The binder covers a surface of Vairimorpha D-aminoacyl-tRNA deacylase made of an exposed strand edge, the adjoining sheet face and a loop rich in aromatic residues. A strand of this minibinder pairs with the edge, while a helix lies across sheet and loop. All structures and effects on binding described here are computed rather than measured.

Target sequence: MRIVIQKVTNGKVLFKDEIIREINDGHIFYVGIAAEDTEEKLEEYKKWIIKFIEDTKQDALLLSQFTLFAQFNGKKPSFHNAKNNNEARKMFEKLVDEVKKNIKTKVESGLFGECLDIIYSSEAVETIYKDFNK

Starting binder: MRTYEIRLLSEEDADEDDPADAFELEAPRIDPAALVSFARAFAEEHGIVFTRAEVLDTDDEERVRGEVHFRRL

Co-folded model of the target and the binder:
């Protein structure tokens, strides 16, 4: 898994120009499921995300982002290290379910495979990146 | 689809940021995750060391559309 974490004061998910999800003070978690990711590794990722949210005690918005596996061959990106769409959806939905079960603060998620607009406000410019498979 | 310029930058640039570490790509949008991912992937392919990245919209008077600063994990 690769993850990008953006601290926000507000985050909104829009689908077909309608707000379907909203968080306030918290973090947006952009999650990319790797081709090599297993159910066992998913348990580790779940625990890590839960600890992050418990330590901050703020809202969380989990979004699927396969572009986290961008690779360049010259000037053109490819994404072949991302897990295939069907398996990635199942693993992402399971991850979201397990995080929601273990977190008392607000946890929201995007719609896997849909074209979503993300609107957010942030006072911080710092972005956390983590590759769990390196 | 829009044309973006992604700039790879160092904290030690005391003068103007040198655009020598930059590339263009077409995408519908560049969110923070995409900016991090494309910057890291390009830097890995080309052996570039950087600490922050910027994205500029080259179709809108080169307006800065985003910036990320990496913290080590």
């Amino acid at each position: 898994m690769r993850i990008v974490i953006q601290k926000v004061t507000n985050g909104k998910v829009l689908f077909k120009d309608e707000i379907i999800r909203e968080i306030n003070d918290g973090h947006i978690f952009y999650v990319g499921i790797a081709a090599e990711d297993t159910e066992e590794k998913l348990e580790e990722y779940k625990k890590w995300i839960i600890k992050f949210i418990e330590d901050t005690k703020q809202d969380a918005l989990l979004l699927s982002q396969f572009t986290l596996f961008a690779q360049f061959n010259g000037k053109k990106p490819s994404f072949h290290n991302a897990k295939n769409n069907n398996e990635a959806r199942k693993m992402f939905e399971k991850l979201v379910d397990e995080v929601k079960k273990n977190i008392k603060t607000k946890v929201e998620s995007g719609l896997f495979g849909e074209c979503l607009d993300i609107i957010y406000s942030s006072e911080a410019v710092e972005t956390i990146y983590k590759d769990f498979n390196k | 689809m829009r044309t973006y310029e992604i700039r790879l930058l160092s904290e030690e640039d005391a003068d103007e940021d040198d655009p020598a570490d930059a590339f263009e790509l077409e995408a519908p949008r560049i969110d923070p995750a995409a900016l991090v991912s494309f910057a890291r992937a390009f830097a890995e392919e080309h052996g570039i060391v950087f600490t922050r990245a910027e994205v500029l919209d080259t179709d809108d008077e080169e307006r800065v559309r985003g910036e990320v600063h990496f913290r080590r994990l």

Each mutant is built on the template, meaning the best design so far.

What does R71K do to a binder arginine that forms a salt bridge with target E126? Predicted affinity is essentially unchanged. Lysine keeps both packing and salt bridge, so either positive side chain seems to serve. The template retains arginine.

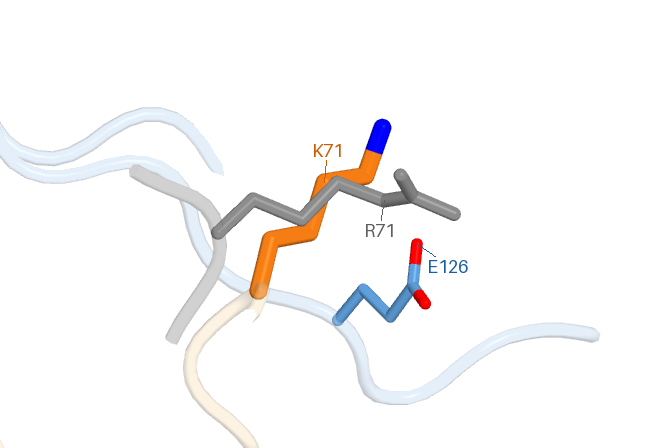
R71K beside target E126, with the old side chain gray, the new one orange and target residues blue. These views use one predicted model apiece and draw its polar contacts as dashes; only those that persist from model to model count as bonds in the text.

Binder loop residue R29 pairs with target D117, so how does R29Q fare? Predicted affinity decreases, and the mutant cannot be placed reliably. Losing the positive charge opposite the aspartate is the likely cause.

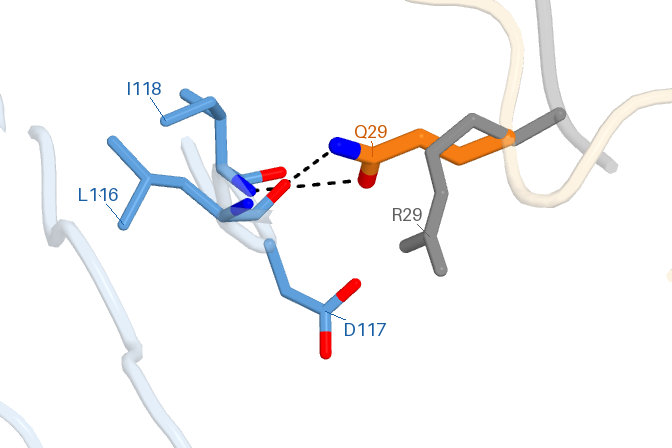
R29Q near target L116, D117 and I118.

What follows from A33E+R40M+E45A+R71F, when A33 sits against target V4, Y30 and Q65, and the others touch target Y129, F72 and E126, respectively? Predicted affinity decreases, with no dependable model of the complex. Burying a glutamate or losing the E126 salt bridge could be responsible.

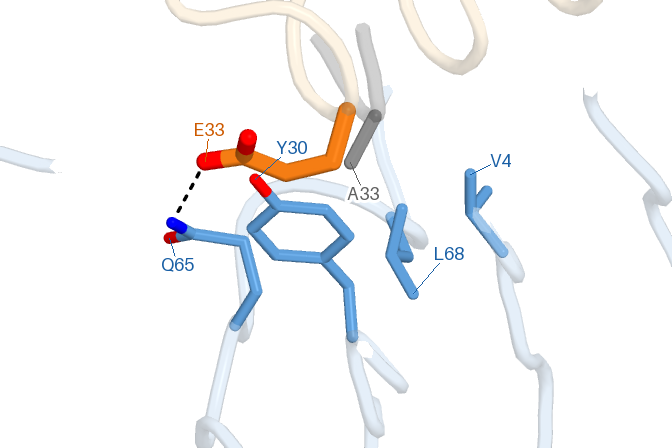
A33E among target V4, Y30, Q65 and L68.

Binder F23, F38 and F42 gather around target F72, and V36 meets target V4 and Y129, so what does F23L+V36S+F38A+F42H do? Predicted affinity decreases sharply, leaving the binding geometry uncertain. Together the changes probably remove too much nonpolar surface.

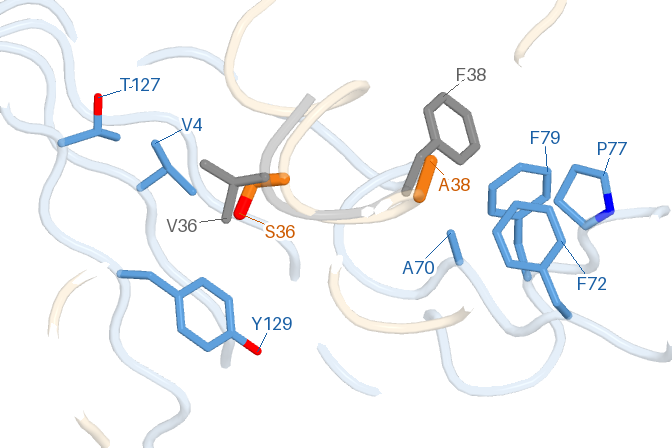
F38A and V36S, overlaid on the template's pose, near target V4, F72, F79 and Y129.

How does P32W+R71H+L73Y fare, replacing residues that contact target Y120, E126 and I128, respectively? Predicted affinity decreases. No trustworthy pose emerges, so crowding by tryptophan and loss of the salt bridge remain only possible explanations.

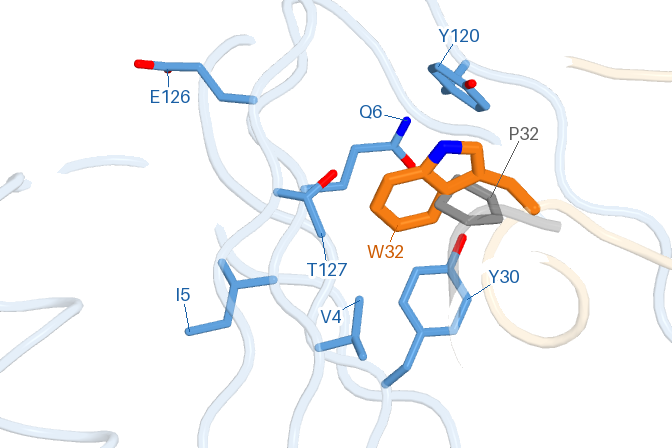
P32W near target Q6, Y30 and Y120.

What comes of A34S, at a binder helix position that only grazes target T67? Predicted affinity increases, and this mutant becomes the template. Serine hydrogen-bonds to T67, plausibly anchoring the helix with little added bulk. Elsewhere, binder D31 and F38 gain packing against target Y30 and T67, and binder L73 gains a backbone hydrogen bond with target Y129.

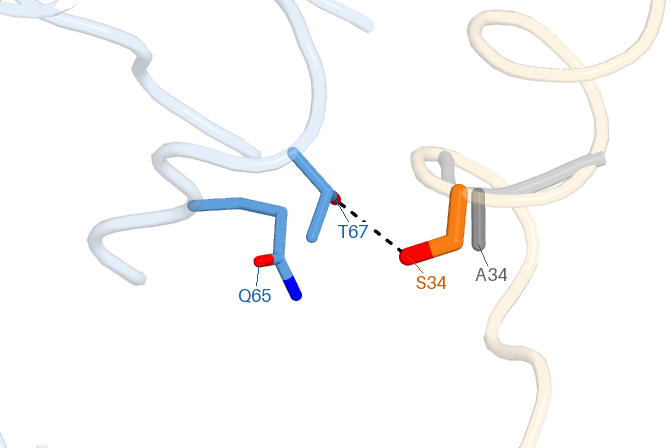
A34S beside target Q65 and T67.

The binder's terminal leucine rests on target W48, I128 and K130, so what is the effect of L73V? Predicted affinity holds about level, and the template keeps leucine. Valine loses W48 but preserves the other contacts, suggesting that reaching the tryptophan matters little.

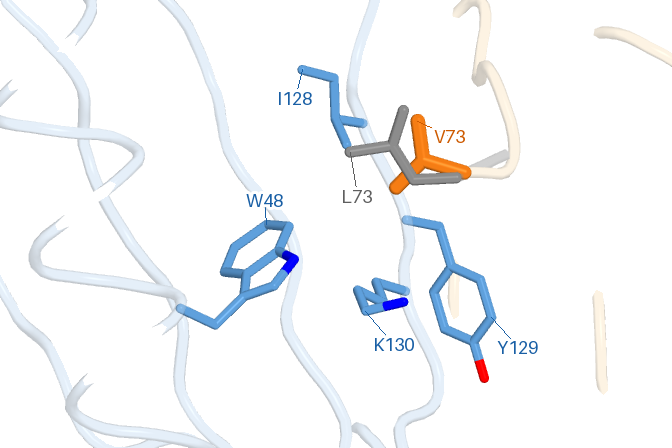
L73V with target W48, I128, Y129 and K130.

What happens with A41V, where the binder helix lies against target A70 and F72? There is a large decrease in predicted affinity, and no reliable pose. The helix probably sits too close to the loop here to admit a branched side chain.

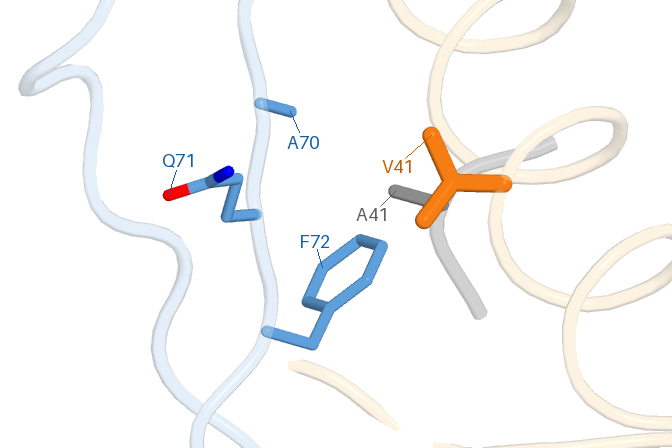
A41V facing target A70, Q71 and F72.

What about D31N+F38Y+R72E? In the template, D31 contacts target Y30 and Q65, F38 nestles among target T67, A70, F72, P77 and F79, and R72 brushes target Y129. Predicted affinity increases, and all three changes carry forward. Binder Y38 keeps the ring's contacts except T67, E72 packs against Y129, and N31 stays on Y30 without the Q65 hydrogen bond in this model. Binder P32 gains target Q6, while S34 loses its bond to T67. Better packing may explain the gain, but no change is isolated.

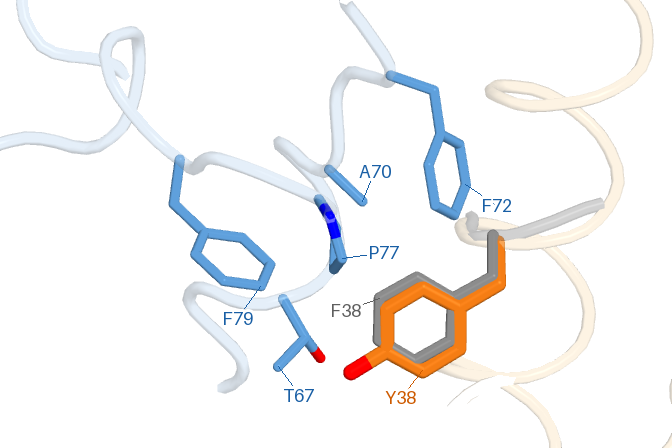
F38Y among target T67, A70, F72, P77 and F79.

How does F70L+L73V fare, with binder F70 touching target T127 and L73 touching target W48, I128 and K130? Predicted affinity increases, giving a new template. Binder L70 now meets target Y129, and V73 again gives up W48. Binder A33 gains target Q65, while P32 loses Q6 and R29 loses a hydrogen bond to the target L116 backbone. Since L73V alone is neutral on an earlier template, repacking around L70 is the likelier cause.

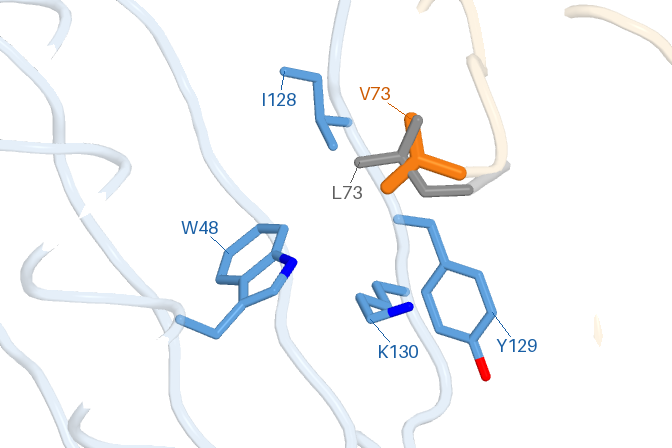
L73V beside target W48, I128, Y129 and K130.

What does Y38R+R71K do, when the tyrosine lies among target A70, F72, P77 and F79 and the arginine pairs with target E126? Predicted affinity decreases steeply. Binder R38 scarcely reaches the loop, K71 makes no salt bridge, and S37 loses hydrogen bonds to the target backbone. Because R71K alone is tolerated in the starting binder, suspicion falls on putting a charge in place of the ring in a nonpolar pocket.

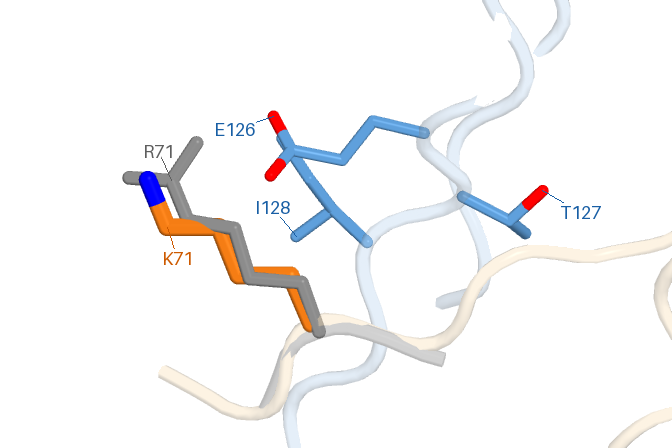
R71K near target E126, T127 and I128.

What results from N31L+H69I+L70Q+R71M? In the current template's model, N31 contacts target Y30 and Q65, while the strand residues meet target V125, Y129 and E126, respectively. Predicted affinity decreases greatly. Binder L31 shifts to target I118, and the altered strand residues only skim the target, losing their backbone hydrogen bonds and the salt bridge. Strand pairing apparently depends on suitable side chains too.

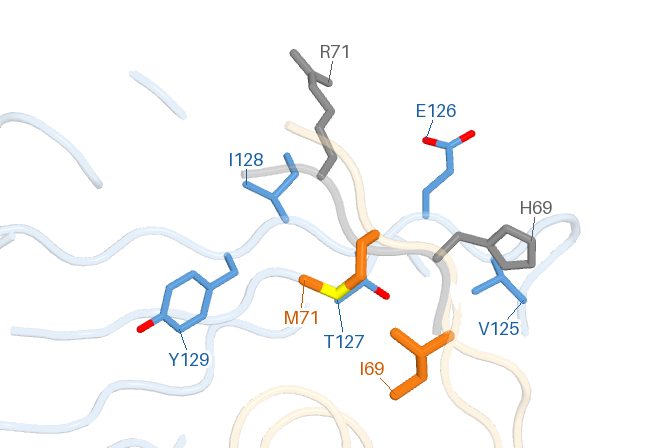
R71M and H69I along target V125 through Y129.

How does R2P+A20V+L25V+G66E fare, when only L25, against target F72, has a steady contact beforehand? Predicted affinity increases, and the template takes all four changes. Binder E66 packs against and hydrogen-bonds to target Y120, V25 adds target P77, and neighboring E24 and E26 settle against target K75. Binder P2 and V20 make no lasting contact, so positions 25 and 66 are plausible contributors, though neither is tested alone.

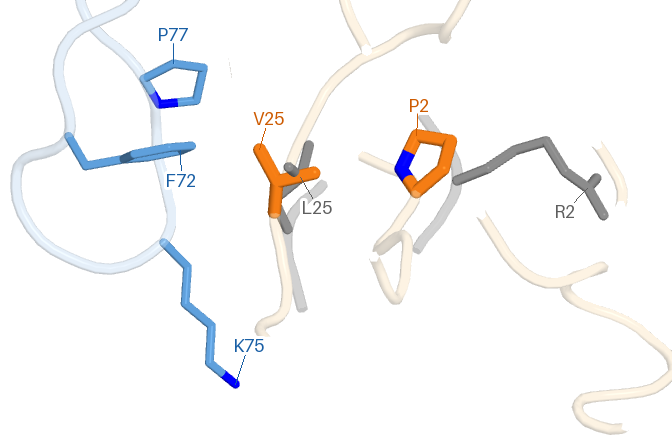
L25V and R2P, with target F72, K75 and P77.

What is the effect of R29S+R65V+V68H, given that R29 pairs with target D117, R65 has no stable partner on the target and V68 touches target T127? Predicted affinity decreases. Binder H68 adds a hydrogen bond to T127, but S29 and V65 do not engage the target. As with R29Q, the missing salt bridge is a likely cost.

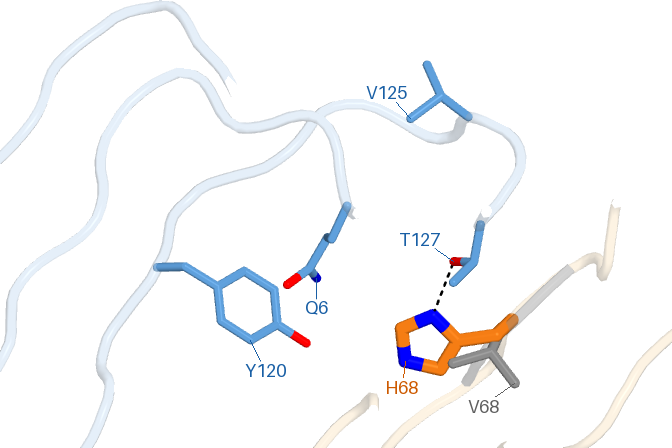
V68H near target Q6, Y120, V125 and T127.

What happens with E24W+F42L+V68L+E72L, where E24 forms a salt bridge with target K75 and the others rest on target F72, T127 and Y129, respectively? Predicted affinity decreases markedly. Binder L42 and L72 keep their partners, but binder W24 and L68 make only glancing contact. Binder F23, V25 and E26 also lose packing, suggesting that their strand loosens from the target loop.

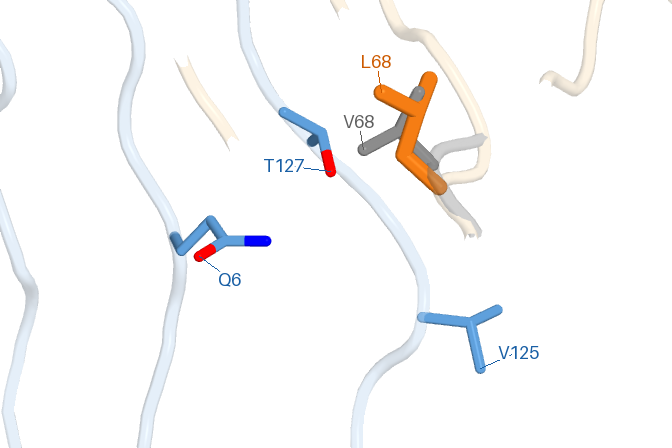
V68L near target Q6, V125 and T127.

And R29A+S37T+E45P+E66P? Beforehand, R29 pairs with target D117, S37 hydrogen-bonds to the backbone of target T67, L68 and A70, E45 grazes target F72, and E66 bonds to target Y120. The decrease in predicted affinity is large, and the pose is unresolved. Prolines may disrupt the helix and strand, compounding the loss of polar contacts.

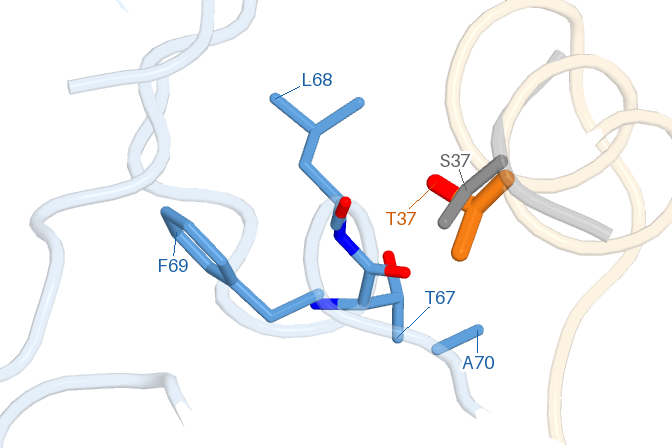
S37T, overlaid on the template's pose, beside target T67, L68, F69 and A70.

The best design is the template completed by R2P+A20V+L25V+G66E, which also carries A34S, D31N+F38Y+R72E and F70L+L73V. Its predicted affinity is far above that of the starting binder, and its interface is modelled with confidence.

Final binder: MPTYEIRLLSEEDADEDDPVDAFEVEAPRINPASLVSYARAFAEEHGIVFTRAEVLDTDDEERVREEVHLREV

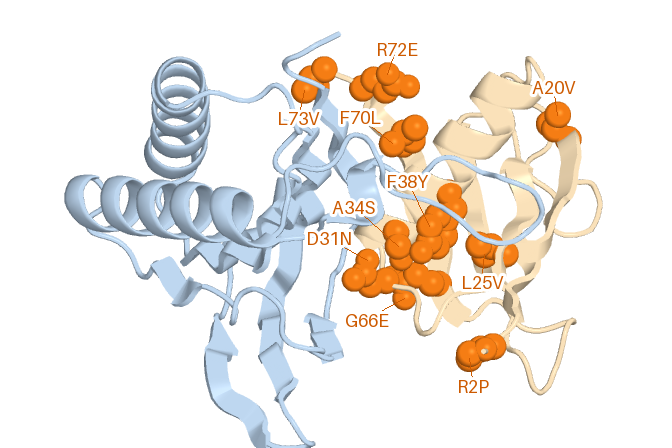
The final complex, with the target pale blue, the binder pale orange and side chains that differ from the start as orange spheres.

Against this target, the predictions favor a close-fitting binder helix: an aromatic ring at 38 for the pocket by target F72, P77 and F79, nonpolar support from binder F23, V36 and F42, and small residues at 33, 34 and 41. Serine helps at 34, and binder S37 hydrogen-bonds to the target backbone. They also favor a binder strand paired with target V125 through Y129, carrying V68, H69, L70 and a positive residue at 71 for target E126, with leucine or valine at 73. Around this core, binder R29, E24 and E66 complement target D117, K75 and Y120.

The clearest things to avoid are extra bulk at binder position 41 and loss of the positive charge at 29. Combined changes also argue, less directly, against stripping the aromatic cluster, placing charges at 33 or 38, and introducing prolines at 45 and 66.